# Designing a minibinder against a DUF732 domain-containing protein

A binder at this site had to cover a chemically mixed surface. Helices of the target presented hydrophobic side chains close to charged ones, while the neighboring loops offered backbone groups that could form hydrogen bonds. The problem was to bury the nonpolar parts without leaving polar groups stranded away from water.

The target was a DUF732 domain-containing protein from Synechococcales, possibly a single domain of it, and the binder was a helical miniprotein of 75 residues. All structures here were computer models, and every binding outcome was a prediction drawn from them.

Target sequence: MKLLTIVSVGLLAASPVIGAESKLLETVKRNPAEAQALCKKFKKMNSSGKSAYSKKSTKRLATSRNLTMIDAEVFVTYVVGMYCPDVR

Starting binder sequence: NSPAEVKRAIRDAKEFKRDLEGKDPKIAKIILKRLLKIIKKLVKMLEEEGKEEFEENIAELKELIKELEEQIAKL

In silico complex, binder last:
């Protein structure tokens, strides 16, 4: 009989403020399983003589998570400080 | 970086340094020294940009640097 019409509206207000609220410390605290997986990766790097804090390792993280280098350095510091403080 | 993003980063860093107060002092000192170095790098970058909109952030970051240095000195 009537076929109408549907209006669907996307996520309103599309307020990009959301990206800005993505705080690095909160992200680390809310995702403990991912942070622990990073800790395992960092420990594996340490076992082969590589630093988790190197520019190369940090740049890979920055690229994969779409962070600046400064933010990636901070992110690594938070993961290590919260979950694997023996990582070098 | 926007002024609002920097202000949120400062708040996070203050929370993090408080979280470390209960940890082994030797470990906390190493981690706080690393954070301090990163924060100093951020101040230098913002000062080199020279934008007026970051002046309050720079002042707050310099205060955070002082707080971190005092906390590290106690360890």
């Amino acid at each position: 009989m009537k076929l109408l019409t549907i209006v669907s509206v996307g996520l309103l207000a599309a307020s990009p403020v959301i990206g800005a609220e993505s705080k690095l410390l909160e992200t680390v605290k809310r995702n403990p399983a991912e942070a622990q997986a990073l800790c395992k990766k960092f420990k594996k790097m340490n076992s082969s003589g590589k630093s988790a804090y190197s520019k190369k390792s940090t740049k890979r993280l920055a690229t994969s998570r779409n962070l600046t280098m400064i933010d990636a350095e901070v992110f690594v510091t938070y993961v290590v400080g919260m979950y694997c403080p023996d990582v070098r | 970086n926007s002024p609002a993003e920097v202000k949120r980063a400062i708040r996070d860093a203050k929370e993090f340094k408080r979280d470390l107060e209960g940890k082994d002092p030797k470990i906390a000192k190493i981690i706080l020294k690393r954070l301090l170095k990163i924060i100093k790098k951020l101040v230098k970058m913002l000062e080199e940009e020279g934008k007026e909109e970051f002046e309050e952030n720079i002042a707050e970051l310099k205060e955070l640097i002082k707080e971190l240095e005092e906390q590290i000195a106690k360890l």

In the starting complex, the binder's first helix placed F16 against target L25, T77, Y78, G81 and M82. Nearby, binder D12 hydrogen-bonded to the target backbone, and binder E15 and D19 formed salt bridges with target K29. The second helix stretched from target P85 to target I70. Each variant was made from, and compared with, the best design so far, called the parent.

## R34M

R34M was predicted to impair binding. In the binder's second helix, arginine had packed against target Y53, and methionine did the same. The contacts therefore did not explain the loss, although a charged group may suit this spot beside an aromatic ring better than a thioether does.

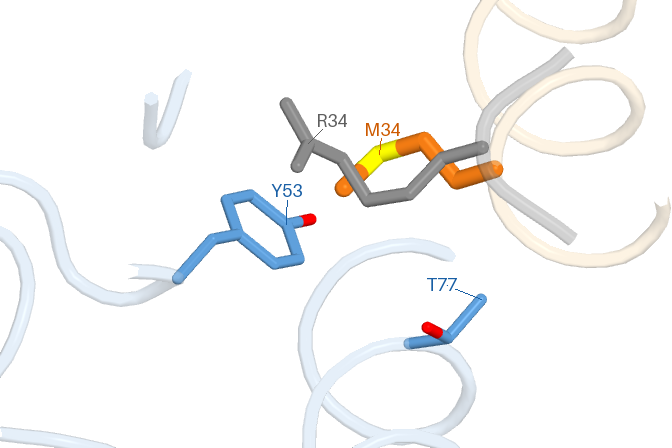
R34M beside target Y53 and T77, with the old side chain in gray, the new one in orange and target residues in blue. The close-ups each come from a single predicted structure, whose polar contacts are dashed; the description keeps to bonds found in a majority of the models.

## F16Y

With F16Y, predicted affinity decreased sharply. Tyrosine still packed on target L25 and Y78 and formed a hydrogen bond to the backbone of T77, but lost phenylalanine's packing on T77, G81 and M82. The added hydroxyl probably fitted poorly in this largely nonpolar patch, at a cost the hydrogen bond could not repay.

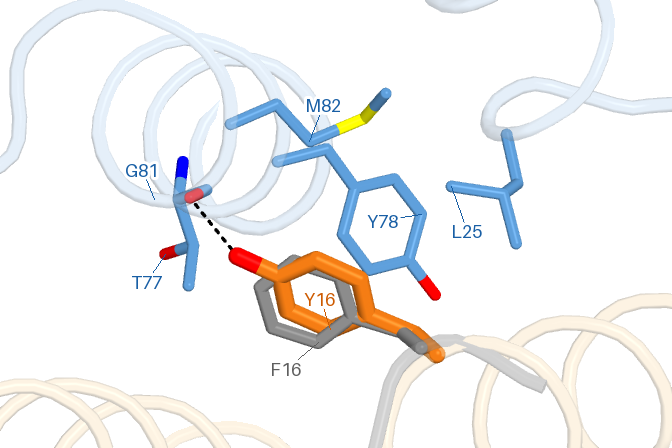
F16Y with target L25, T77, Y78, G81 and M82.

## L20I

L20I left predicted binding about the same. Leucine in the binder's first helix had only grazed target G81, whereas isoleucine packed against it. The closer contact brought no evident benefit, and the parent was kept.

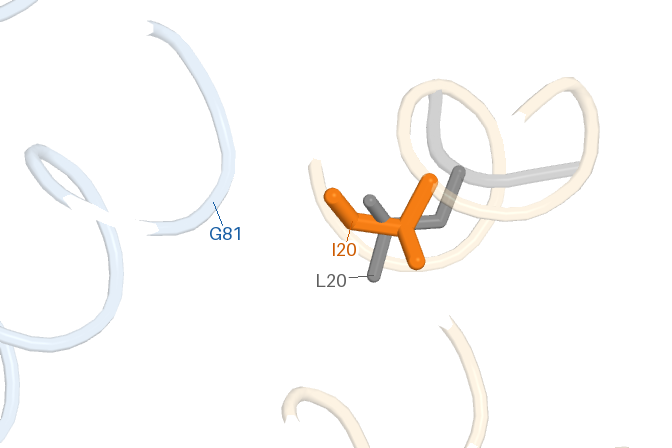
L20I next to target G81.

## I27W

The predicted effect of I27W was neutral. Tryptophan in the binder's second helix kept the packing on target P85 and also reached D86. This edge of the site seemed to have room for a large ring without rewarding it.

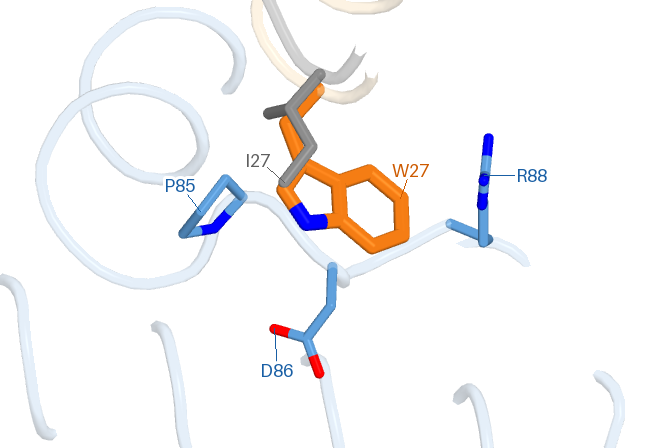
I27W with target P85, D86 and R88.

## D12P+D19L

Predicted binding was weaker with D12P+D19L. Proline packed on target S22 and L25 but lacked aspartate's hydrogen bonds to the backbone of L24 and L25. Leucine exchanged the salt bridge to target K29 for packing on M82, and the binder shifted, drawing its F16 off target L25. Lost polar contacts or proline's tendency to distort a helix could have been responsible, but the two substitutions were not separated.

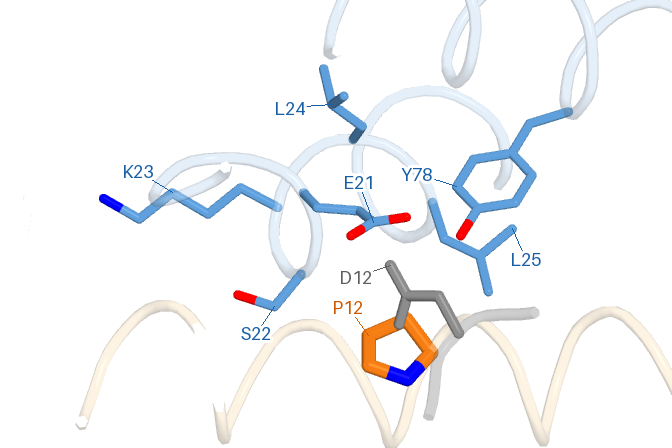
D12P with target E21, S22, K23, L24, L25 and Y78.

## A13V

A13V made no appreciable difference to predicted affinity. Like alanine, valine at this first-helix position only brushed target Y78, so its extra nonpolar surface apparently went unused.

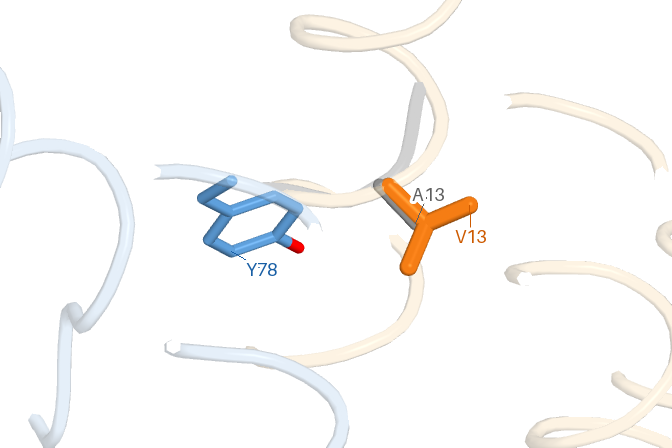
A13V beside target Y78.

## F16Y+L35V

The modelled interaction became much weaker with F16Y+L35V. Tyrosine hydrogen-bonded to the backbone of target T77 and Y78 but no longer packed on L25 or G81. Leucine in the second helix had lightly touched target T77 and Y78, and valine grazed only T77. The binder also moved. Since F16Y alone had caused a large predicted loss, the result said little about valine.

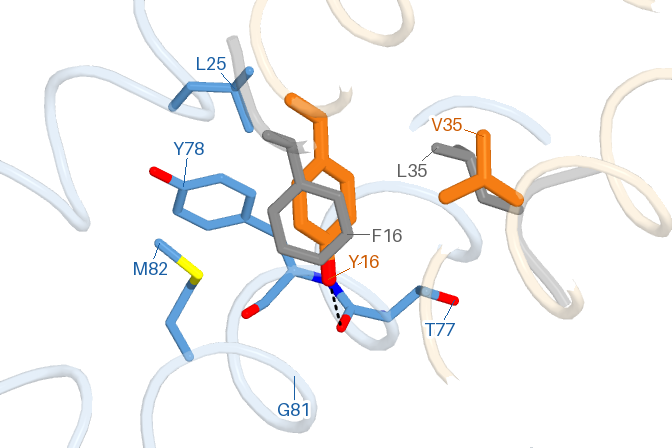
F16Y+L35V with target L25, T77, Y78, G81 and M82.

## F16I

F16I left predicted affinity essentially unchanged. Isoleucine retained packing on target L25 and Y78 while giving up T77, G81 and M82. The binder settled differently, with its R8 forming a salt bridge to target D71 and its K23 packing on target M82. These contacts may have compensated, suggesting that position 16 could accept a nonpolar side chain without a ring. The starting design remained the parent.

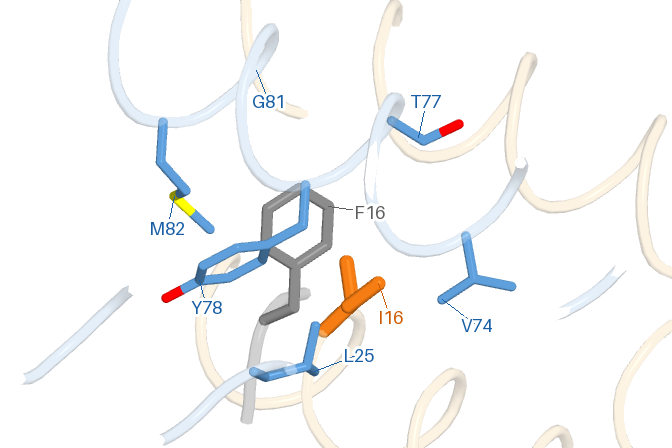
F16I with target L25, V74, T77, Y78, G81 and M82.

## D12E

D12E was predicted to improve binding. Glutamate in the binder's first helix kept the hydrogen bonds to the backbone of target L24 and L25, added one to the backbone of E26, and packed on K23 as well as L25. Backbone amides near the start of a helix are good partners for a carboxylate, and the longer side chain probably reached them better. That apparently outweighed its proximity to the negative charge of target E26. D12E was carried forward.

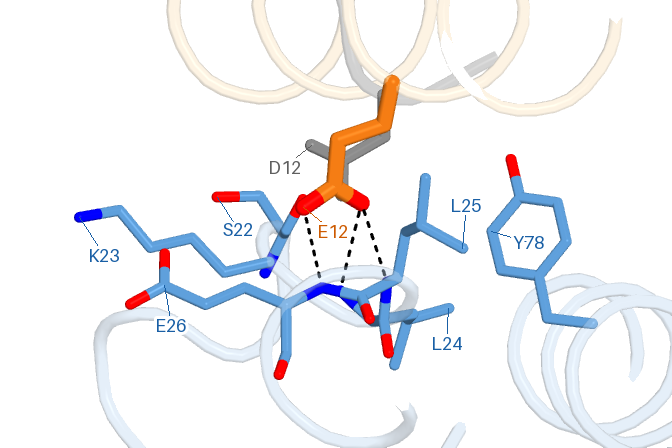
D12E with target S22, K23, L24, L25, E26 and Y78.

## I30R

Predicted affinity increased with I30R. Isoleucine in the binder's second helix had made only glancing contact with target R88. Arginine packed against that residue and hydrogen-bonded to the backbone of target P85. Its reach and its hydrogen-bond donors seemed to suit this terminal loop, where water could have screened the neighboring positive charges. The parent now carried D12E+I30R.

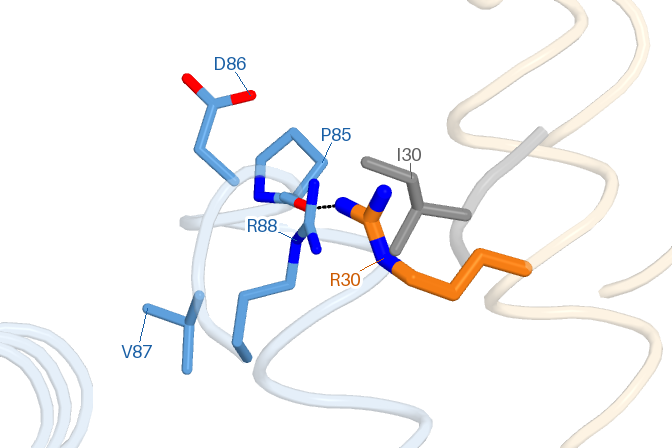
I30R with target P85, D86, V87 and R88.

## E15D

With E15D, the modelled interaction stayed about as strong. The shorter aspartate lost glutamate's salt bridge to target K29 and kept only faint contact with L25. Those contacts thus appeared dispensable, perhaps because binder D19 also paired with target K29. The substitution was not retained.

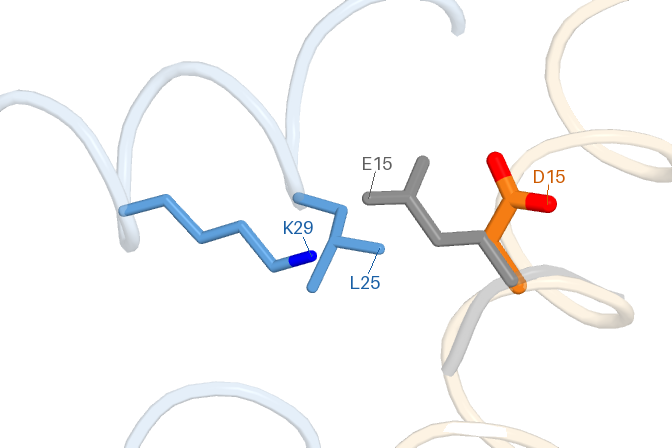
E15D beside target L25 and K29.

## F16N

F16N had a strongly negative predicted effect. The variant could not be placed reliably on the target, so its contacts were unknown. A small polar amide was presumably a poor replacement for the ring that had covered the patch around target L25, Y78 and M82.

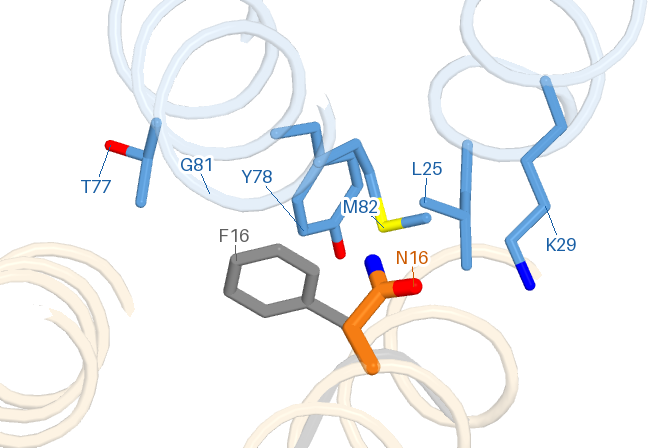
F16N laid onto the parent's pose, with target L25, K29, T77, Y78, G81 and M82.

## N1L+I38N

Predicted binding was far weaker with N1L+I38N. Isoleucine in the binder's second helix had packed on target I70, E73 and V74, whereas asparagine hydrogen-bonded to T77. The binder shifted, and its first residue went from grazing target E21 to grazing T68. The lost nonpolar packing was the likelier cause, though neither substitution was tested alone.

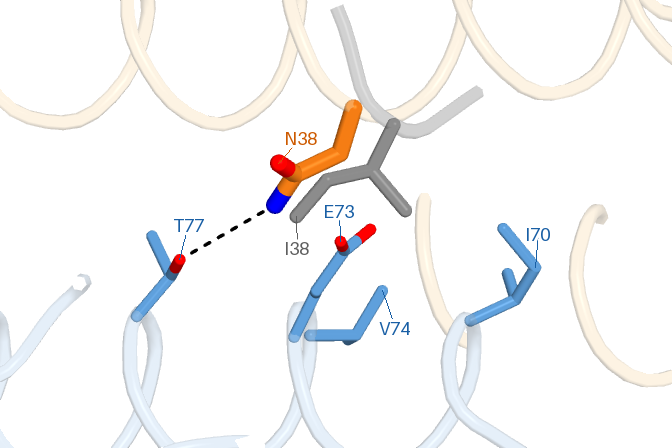
I38N with target I70, E73, V74 and T77.

## E15F

For E15F, predicted affinity decreased. Phenylalanine lost the salt bridge to target K29 and scarcely met L25. E15D had given up the same contacts without a predicted penalty, so the explanation probably lay elsewhere. The bulky, uncharged ring may have driven the accompanying shift in pose, which cost binder E12 its hydrogen bond to the backbone of target E26.

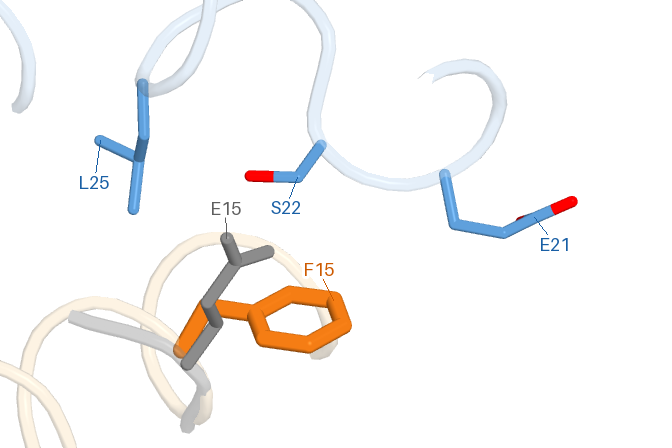
E15F with target E21, S22 and L25, the old binder laid onto the new pose.

## I38M

I38M was predicted to impair binding severely. Methionine packed on target E73, V74 and T77 but lost I70. As the binder moved, its F16 left target L25 and its E12 lost the hydrogen bond to target E26. Since methionine is also nonpolar, the compact, branched shape of isoleucine seemed to matter here, possibly by holding both helices in position.

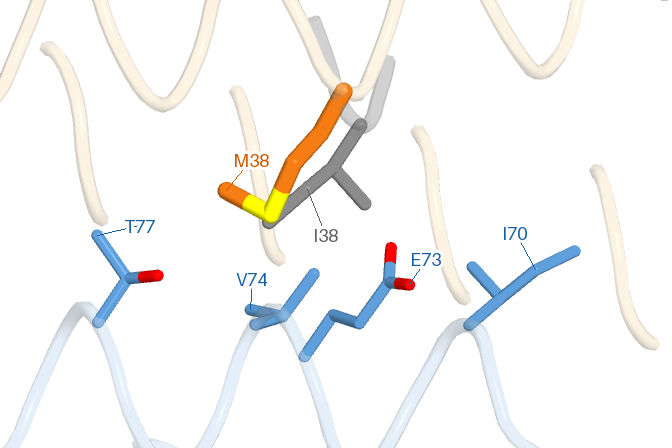
I38M with target I70, E73, V74 and T77.

## F16L+L35F

The predicted effect of F16L+L35F was large and negative. Leucine at 16 packed only on target Y78, while phenylalanine at 35 packed on target V74 in place of the old light contacts with T77 and Y78. In the altered pose, binder E12 lost its hydrogen bonds to the backbone of target L25 and E26. Because F16I had been tolerated, the missing ring at 16 was not a sufficient explanation. Leucine's shape or the added bulk at 35 could each have contributed.

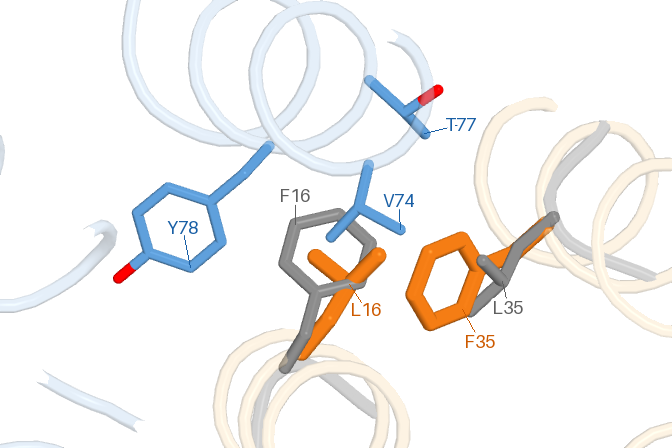
F16L+L35F with target V74, T77 and Y78, the old binder laid onto the new pose.

## F16E

With F16E, the modelled interaction weakened greatly. No dependable arrangement of the complex emerged. A carboxylate is costly to strip of water, which probably made it unsuitable for the nonpolar surface that phenylalanine had occupied, in line with the results for asparagine and tyrosine.

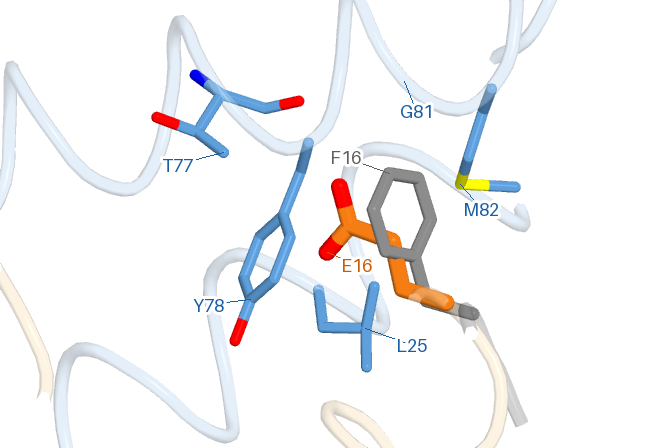
F16E with target L25, T77, Y78, G81 and M82.

## K41L

K41L had no clear effect on predicted binding. Leucine in the second helix preserved lysine's packing on target I70 but could not form its salt bridge to E73. Binder I38 also lost contact with target I70. The ion pair apparently contributed little, as is common for salt bridges near water, and the parent was kept.

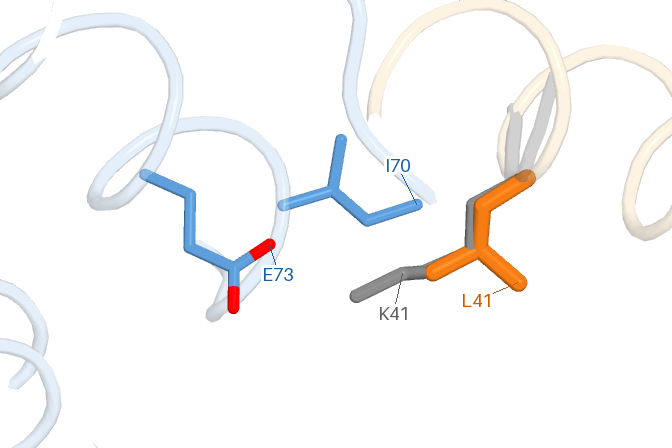
K41L beside target I70 and E73.

## N1S+A9L

Predicted binding became stronger with N1S+A9L. Asparagine at the binder's tip had only skimmed target E21, while serine hydrogen-bonded to the backbone of target V17 and I18. Alanine in the first helix had lightly touched target S22 and Y78, while leucine packed on I18. Binder V6 also gained packing on target I18, and binder L42 and M45 on target V17. The pair seemed to draw this hydrophobic loop into the interface, although their separate contributions were unknown. Both were carried forward.

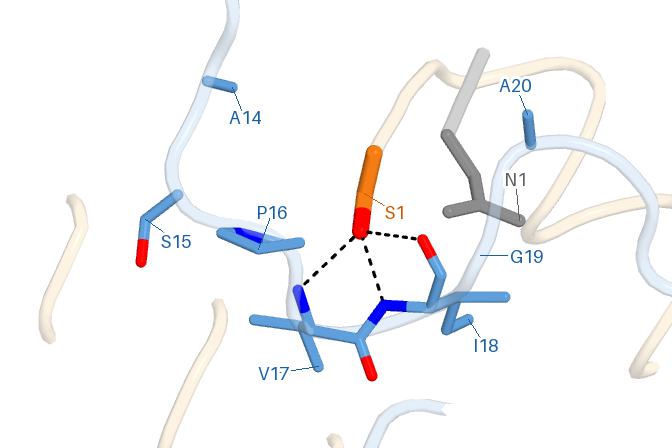
N1S with target A14, S15, P16, V17, I18, G19 and A20.

## The final design

The best design combined N1S+A9L+D12E+I30R, and its predicted binding was much stronger than that of the starting design. Its interface was modelled with confidence.

Final binder sequence: SSPAEVKRLIREAKEFKRDLEGKDPKIAKRILKRLLKIIKKLVKMLEEEGKEEFEENIAELKELIKELEEQIAKL

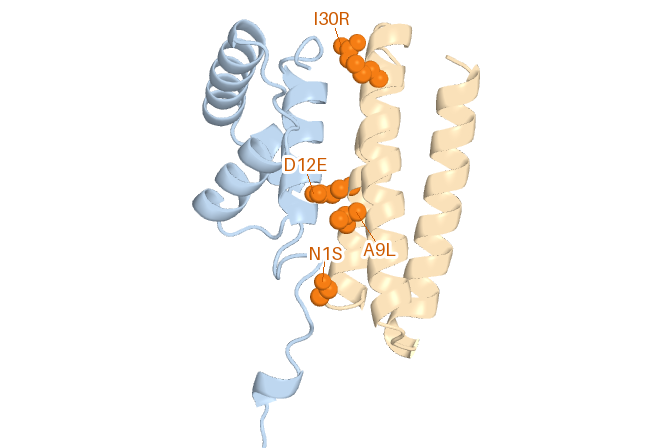
The whole final complex, with the target in pale blue, the binder in pale orange and the side chains that differ from the start as orange spheres.

## What this target wants from a binder

The predictions favored preserving two hydrophobic anchors. Binder position 16, against target L25, T77, Y78, G81 and M82, suited phenylalanine and tolerated isoleucine. Position 38, against target I70, E73 and V74, favored isoleucine, with even methionine a poor substitute.

Around these anchors, the predictions favored side chains able to reach the target backbone: glutamate at binder position 12 for target L24 through E26, and arginine at 30 for target P85. They also favored serine at 1 together with leucine at 9, engaging the loop at target V17 and I18. Arginine was preferred to methionine at binder position 34, and either acidic residue was acceptable at 15. The salt bridges from positions 15 and 41 each appeared expendable, and the hydrophobic substitutions at 13, 20 and 27 brought no predicted gain.

The changes to avoid, according to the models, were polar or charged groups at binder position 16, including tyrosine's hydroxyl, replacement of isoleucine at 38, and a bulky ring at 15. The combinations D12P+D19L and F16L+L35F were also disfavored.